The target was the methylated-DNA--[protein]-cysteine S-methyltransferase of Paracholeplasma, a DNA repair enzyme, or possibly one domain of it.

Target sequence: MNTLVIDTAFGHVKIKSDGSSITHLDLTNEALTPPSNDPLLETCAKEITRYFNGEKVNFSVPLKPIGTPFQQCVWDALTRIPYGETRSYQDIAIAIGNQDAVRAVGGAVNKNPIMIIIPCHRVIGKDGSLVGFYGGLELKTRLLNLEGHHYGL

Starting binder, an 80-residue miniprotein: DEEEEEIIDKIIDILDQIIIIIMKILKILQKRLEEMSDEGDSYDSKSEISRIIDILWDILMMLDDLLDELMERRQKLRSQ

Co-folded model of the target and the binder:
Amino acid sequence: MNTLVIDTAFGHVKIKSDGSSITHLDLTNEALTPPSNDPLLETCAKEITRYFNGEKVNFSVPLKPIGTPFQQCVWDALTRIPYGETRSYQDIAIAIGNQDAVRAVGGAVNKNPIMIIIPCHRVIGKDGSLVGFYGGLELKTRLLNLEGHHYGL
Amino acid sequence: DEEEEEIIDKIIDILDQIIIIIMKILKILQKRLEEMSDEGDSYDSKSEISRIIDILWDILMMLDDLLDELMERRQKLRSQ
Repeated sequence: MNTLVIDTAFGHVKIKSDGSSITHLDLTNEALTPPSNDPLLETCAKEITRYFNGEKVNFSVPLKPIGTPFQQCVWDALTRIPYGETRSYQDIAIAIGNQDAVRAVGGAVNKNPIMIIIPCHRVIGKDGSLVGFYGGLELKTRLLNLEGHHYGL
Repeated sequence: DEEEEEIIDKIIDILDQIIIIIMKILKILQKRLEEMSDEGDSYDSKSEISRIIDILWDILMMLDDLLDELMERRQKLRSQ
């Protein structure tokens, strides 16, 4: 497992790779690392830096989020939410073929190991409310507003 | 350690396959329930299928939680 910690407009970001795919991405208080010999981490770092600077980025890096088959099914559905759009937890439950699975979908969304690229911040309550987010509702608001929304304004 | 990790690996493989099977069964039952709604079938039959779906979801969530815990345990063993 290769690791890179970079500085971004949103703070330090830790990225992990198994050499073939990105496995983890999250905000961290850890110290910055030197440039990596893993070209995948360096590509991901460039794409993430552009995203946090407000660019719409089509992420090119392969992902391998580690989790249960159900979690992976949910995360796959999240990757199809376009930049600047949102979906409800009910929309995701429908997309995975089980409209009754809303609570279970919420659990999987909150366990997302690769933030931003698997866009868990784009999932909101059916009434448009910002509910539950691993990094806190303030971070969720900032990410959505980065993408052109106007929460808390 | 190595023996514990090997046992955990085997259990993870089994749970992974069971969860996939339950997810497939749930899709089949949900589709059948929708077809019965369109046909105006017996309320008793629809109620029974709905109850089976609820039970399978409860089982799935318990197995999903167990699998998630085992994957975390395996990760800790690999990082020793």

The site ran from a target loop (Ile66 to Thr68) into a helix bearing Pro69, Phe70, Gln71 and Cys73. Beside it lay a polar loop (Gly97 to Ala101) and the helical residues Arg103, Ala104 and Lys111. The binder faced this surface with two helices. All structures and outcomes here came from computation, and none was measured.

The first design made the changes Asp64Leu, Leu67Val and Met71Glu in the binder's second helix. Asp64 had hydrogen-bonded to target Thr68, Leu67 had rested against that same threonine, and Met71 had lain on target Gly67. Together, the changes sharply decreased predicted affinity. No reliable bound arrangement emerged, perhaps because a polar anchor and its nonpolar neighbors were disturbed at once.

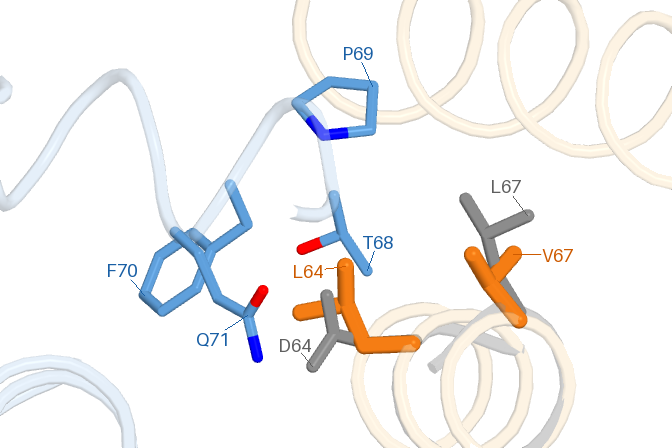
Asp64Leu and Leu67Val overlaid on the earlier pose near target Thr68 to Gln71, with old side chains gray, new ones orange and target residues blue. These views use one predicted model apiece and draw its polar contacts as dashes; the text counts only contacts that most of the models share.

Next came Ile19Gln and Leu67His, replacing binder residues that touched target Pro69 and Thr68, respectively. The pair tended to worsen modelled binding. Gln19 hydrogen-bonded to target Thr68 and the Phe70 backbone, and His67 met Gly67 and Thr68. However, binder Asp68 lost its bond to Gln71, Met61 left Phe70, and Met71 left Gly67. The new bonds apparently did not repay these losses and the cost of burying polar groups.

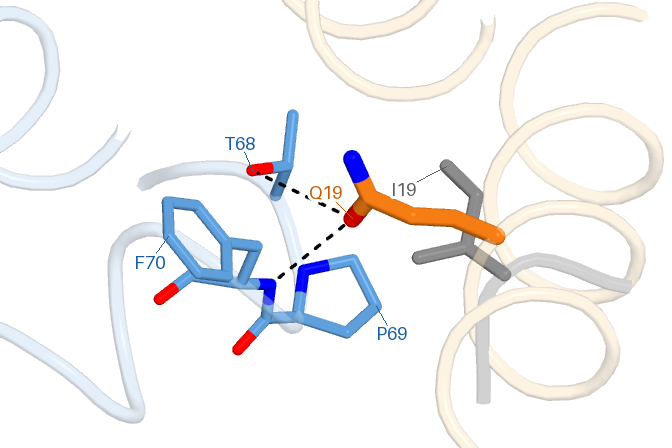
Ile19Gln beside target Thr68, Pro69 and Phe70.

Another design combined Asp64Tyr and Asp68Ile. Binder Asp64 had bonded to target Thr68, while binder Asp68 had bonded to Gln71 and formed a salt bridge with Lys111. The predicted outcome was a steep decline, with no trustworthy placement of the binder. Hydrophobic replacements probably left these polar target groups poorly partnered.

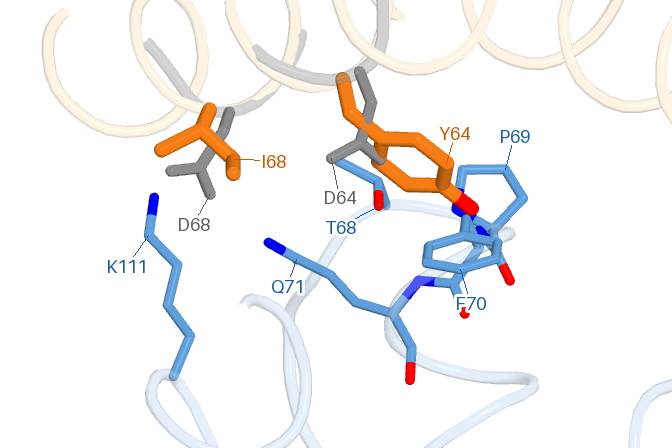
Asp64Tyr and Asp68Ile overlaid on the earlier pose near target Thr68, Gln71 and Lys111.

Leu26Glu and Asp64Ser then altered a binder leucine with no steady contact and the aspartate bonded to target Thr68. They greatly decreased predicted affinity, and the complex again could not be modelled with confidence. Replacement of Asp64 was common to every such collapse, suggesting that its carboxylate mattered, although it was never changed alone.

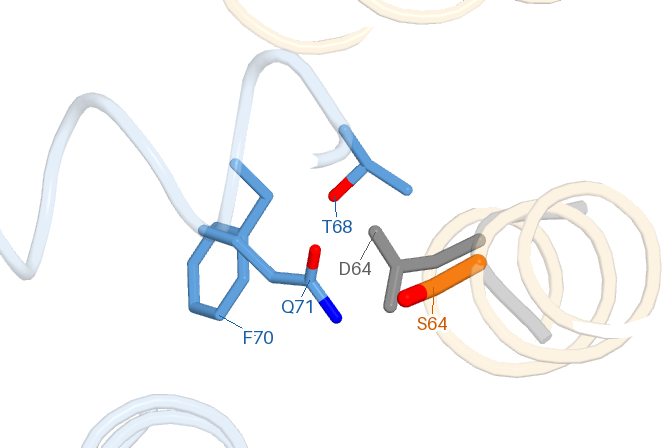
Asp64Ser overlaid on the earlier pose near target Thr68, Phe70 and Gln71.

The single change Asp68Thr removed the binder carboxylate that engaged target Gln71 and Lys111. It improved modelled binding, and this design became the current lead. The threonine kept the hydrogen bond to Gln71 but gave up Lys111. A neutral hydroxyl may have been cheaper to strip of water, making the exposed salt bridge dispensable.

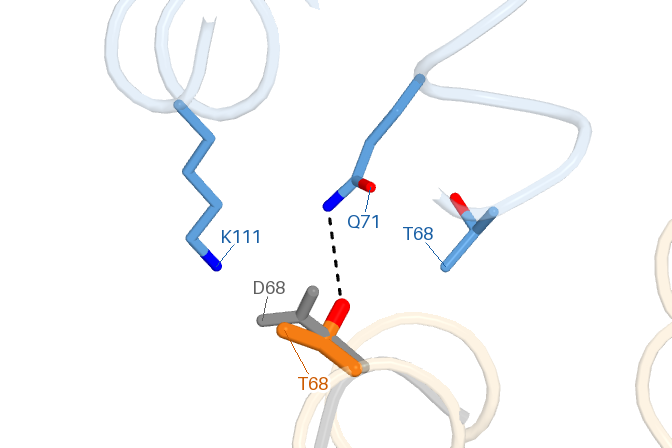
Asp68Thr with target Thr68, Gln71 and Lys111.

On that background, Asp65Asn neutralized a binder residue that only grazed target Lys111. The predicted outcome was essentially no change. Asn65 found no steady partner, suggesting that the charge had contributed little at this stage. The current lead stayed.

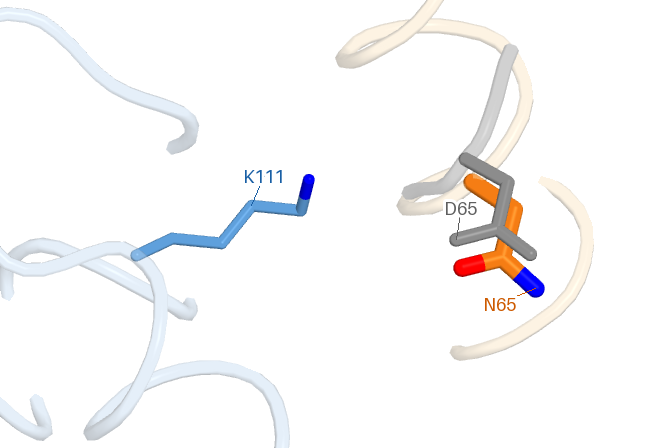
Asp65Asn near target Lys111.

Asp16Phe and Leu26Tyr put aromatic rings on the binder's first helix, where Asp16 had touched target Pro69 and Leu26 had brushed Asn98. They did not appreciably alter predicted affinity and were dropped. Phe16 covered target Thr68 and Pro69, and Tyr26 hydrogen-bonded to Asn98, so added contact did not by itself bring a gain.

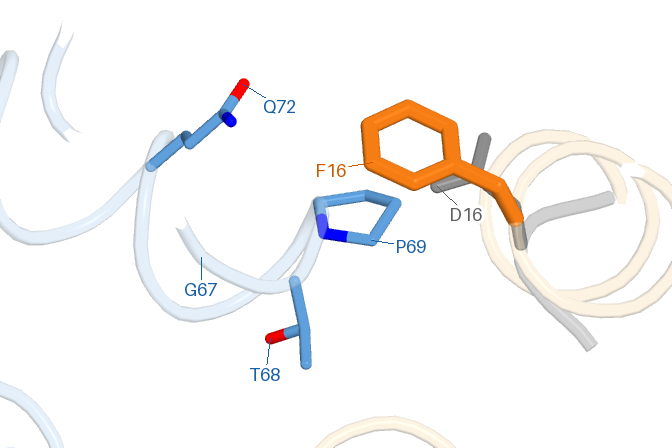
Asp16Phe near target Gly67, Thr68, Pro69 and Gln72.

The next design carried Asp16Asn, Glu34Ser and Leu60Met. Binder Asp16 had rested on target Pro69, while Glu34 and Leu60 had only skimmed Gln99 and Phe70. The set tended to worsen modelled binding. Asn16 and Met60 behaved much like their predecessors, and Ser34 lost a faint contact. These small differences did not explain the decline.

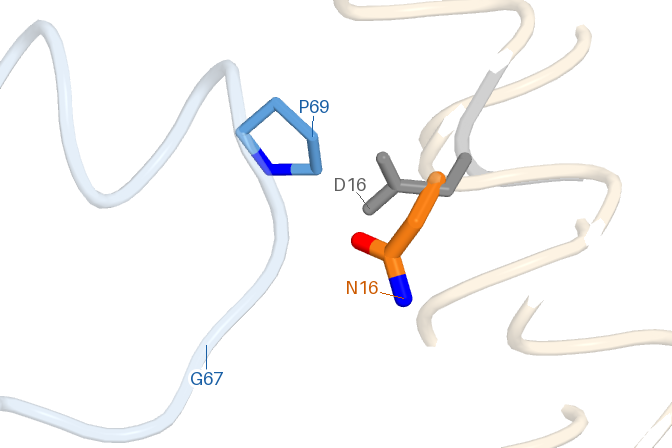
Asp16Asn near target Gly67 and Pro69.

Leu67Tyr and Thr68Ile followed, replacing the binder's leucine against target Thr68 and its hydroxyl bonded to Gln71. The predicted outcome was a large decline. Tyr67 spread over target Gly67 and Thr68, but Ile68 could not hydrogen-bond and hardly reached Gln71. Despite new contacts elsewhere, binder Met61 left Phe70 and Met71 left Gly67. Both the missing bond and the ring's bulk were plausible causes.

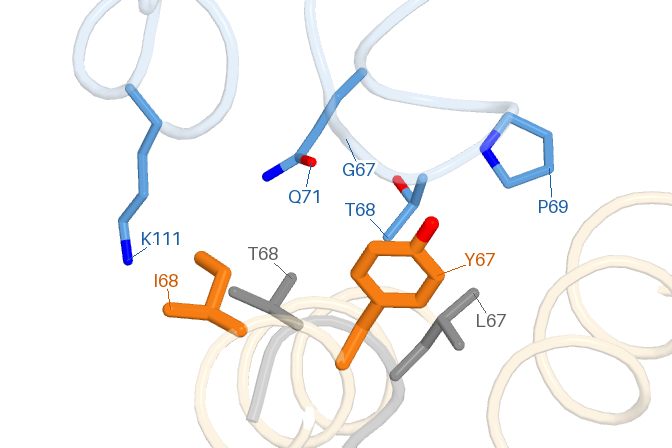
Leu67Tyr and Thr68Ile near target Gly67, Thr68, Gln71 and Lys111.

Lys10Arg, Asp16Ser and Leu26Ala came next. Binder Lys10 had no steady partner, Asp16 lay on target Pro69, and Leu26 brushed Asn98. The changes increased predicted affinity and were all carried into the current lead. Their own contacts stayed much the same, but binder Ile53 and Trp57 reached target Asp100 and Leu60 settled on Phe70. Meanwhile, binder Ile19 and Met23 left Pro69, and Met61 left Phe70. Smaller side chains may have let the binder reseat, though no single change could be credited.

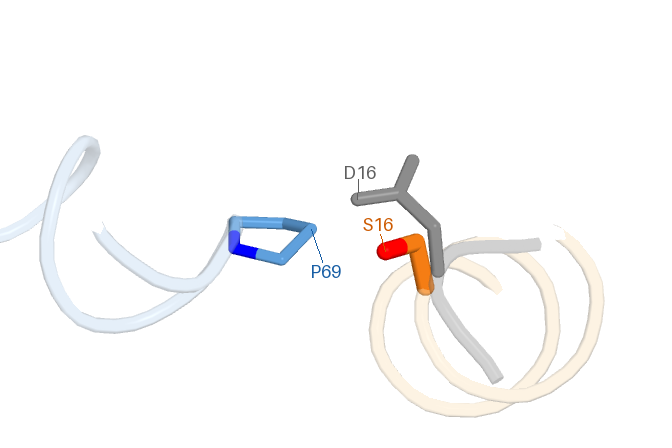
Asp16Ser beside target Pro69.

Gln30Arg and Met71Ile replaced a binder glutamine that skimmed target Gly97 and Asn98 and a methionine lying on Gly67 and Thr68. The pair improved modelled binding and gave the new current lead. Arg30 lay against Gln99 and formed a salt bridge with Asp100, while Ile71 kept the methionine's contacts. Binder Asp64 packed against Gln71, and binder Asp54 no longer sat close to the like-charged Asp100. Better charge matching was a likely reason, although the isoleucine may also have helped.

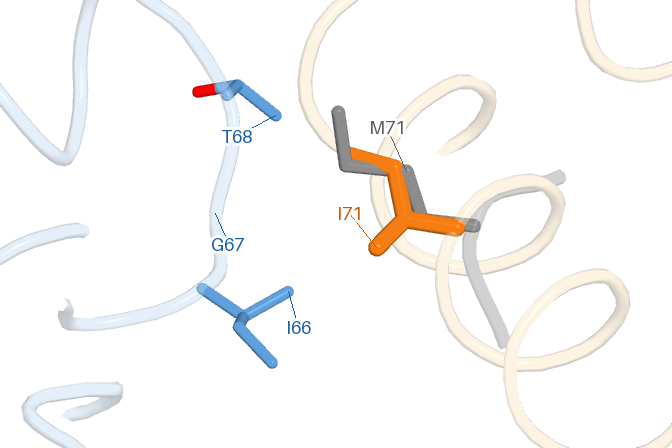
Met71Ile against target Ile66, Gly67 and Thr68.

The following design paired Leu67Ala with Glu72Arg. Binder Leu67 had packed against target Thr68, and Glu72 had no steady contact. The predicted outcome was little change, and the current lead stayed. Ala67 scarcely reached target Thr68 and Ile71 lost it, but binder Ile19 moved against it, perhaps compensating.

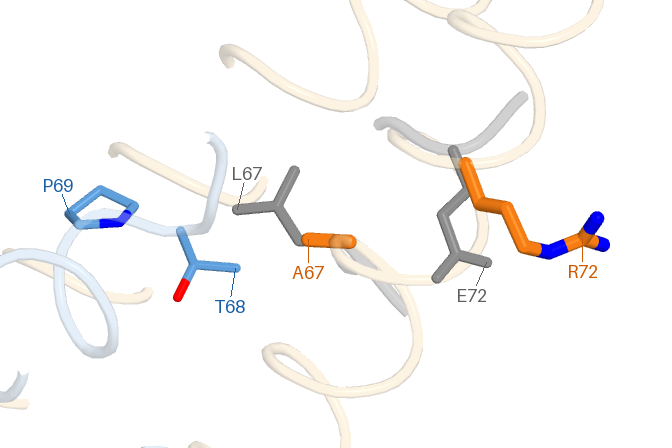
Leu67Ala and Glu72Arg, with target Thr68 and Pro69.

Glu72Arg was then tried alone, at that same noncontacting binder position. It did not noticeably alter predicted affinity and was not kept. Arg72 also found no partner, which suggested that the previous design had not hidden a large gain and loss cancelling out.

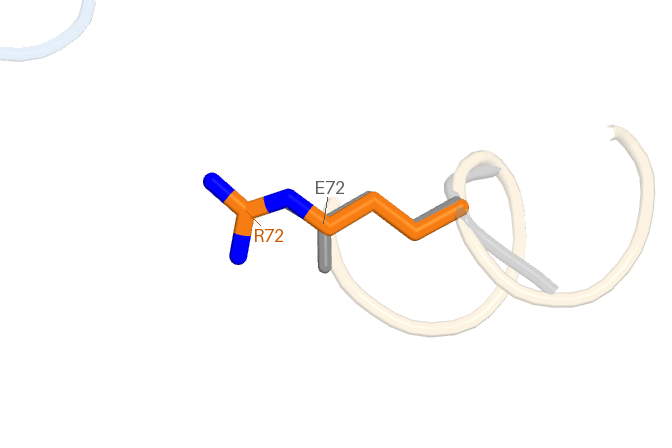
Glu72Arg, with no target residue near enough to draw.

Met61Phe and Ile71Tyr introduced rings where binder Met61 had touched target Arg103 and Ala104, and Ile71 had touched Gly67 and Thr68. They tended to worsen modelled binding. Phe61 kept the same partners, and Tyr71 added Ile66 and a bond to the Gly67 backbone, but binder Asp64 lost its hydrogen bond to Gln71. The extra bulk may have nudged the helix off that interaction.

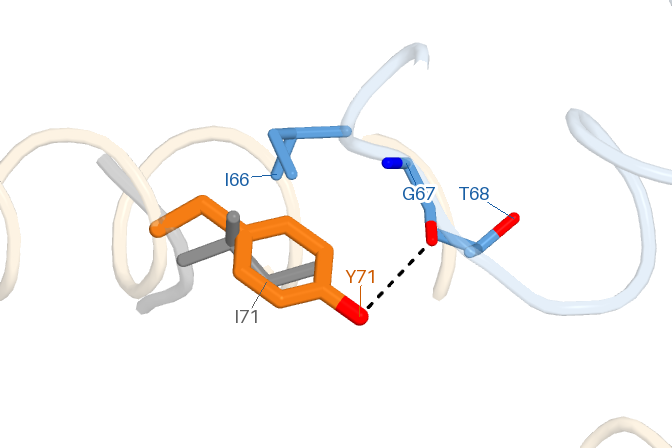
Ile71Tyr against target Ile66, Gly67 and Thr68.

Leu60Ala shortened a binder side chain that packed against target Phe70. The predicted outcome was a decline. Ala60 made no steady contact, and binder Asp64 no longer packed against Gln71. The leucine had probably supplied useful nonpolar cover for the aromatic ring.

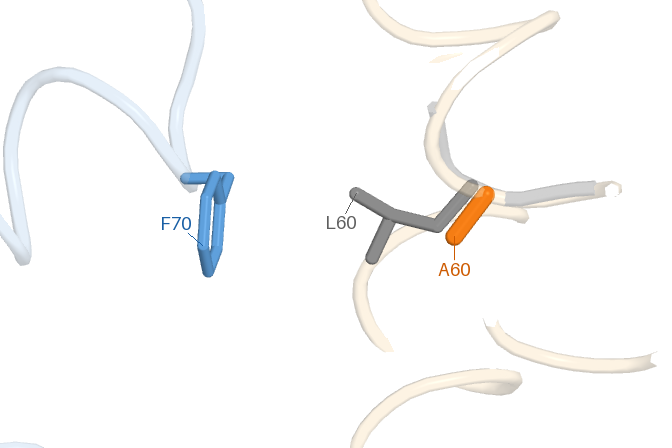
Leu60Ala beside target Phe70.

Ala26Val, Asp58Pro and Ile71Met were made together. Binder Ala26 had brushed target Asn98, Asp58 had formed a salt bridge with Arg103, and Ile71 had lain on Gly67 and Thr68. The changes decreased predicted affinity. Val26 remained marginal and Met71 kept the loop contacts, but Pro58 lost the salt bridge. Binder Ile53 and Trp57 left Asp100, and Arg30 traded Gln99 for Asn98. Proline, which lacks a backbone amide hydrogen, may also have distorted the helix.

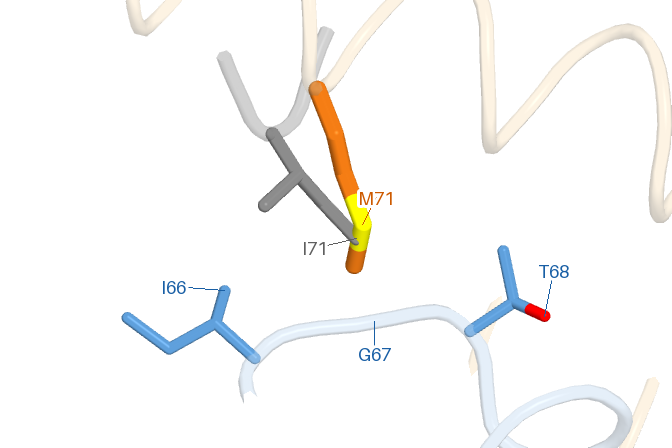
Ile71Met against target Ile66, Gly67 and Thr68.

Ile7Arg and Leu67Ala changed a binder isoleucine with no steady contact and the leucine against target Thr68. They tended to leave modelled binding alone and were not adopted. Arg7 found no partner, and binder Ile19 again met target Thr68 as Ala67 and Ile71 drew back, consistent with Leu67 being dispensable.

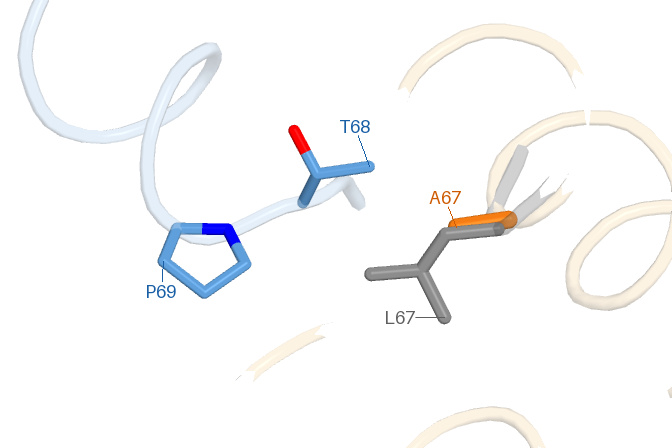
Leu67Ala near target Thr68 and Pro69.

The best design overall carried Lys10Arg, Asp16Ser, Leu26Ala, Gln30Arg, Asp68Thr and Met71Ile. It was predicted to bind far better than the start, with a confidently modelled interface.

Final sequence: DEEEEEIIDRIIDILSQIIIIIMKIAKILRKRLEEMSDEGDSYDSKSEISRIIDILWDILMMLDDLLTELIERRQKLRSQ

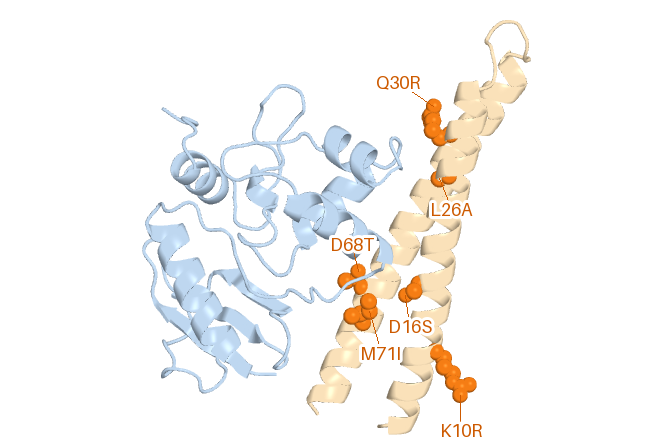
The final complex, with the target pale blue, the binder pale orange and side chains differing from the start as orange spheres.

The predictions favored a nonpolar center, with binder Met23, Trp57 and Leu60 around target Phe70, Ile20 on Pro69, and Met61 against Arg103 and Ala104. Beside it, they favored short polar side chains: binder Asp64 bonded to target Thr68 and Gln71, and a threonine at binder position 68 bonded to Gln71. At the rim, the preferred design matched charges, pairing binder Arg30 with Asp100 and Asp58 with Arg103. Binder Asp65 also paired with Lys111, though neutralizing it earlier had mattered little. Small residues at binder positions 16 and 26 and an isoleucine at 71 accompanied the gains, while position 67 tolerated alanine.

The predictions argued against replacing binder Asp64 or trimming Leu60. They also disfavored designs with isoleucine at binder position 68, proline at 58, or rings at 61, 67 or 71, although each of those was tested only alongside other changes.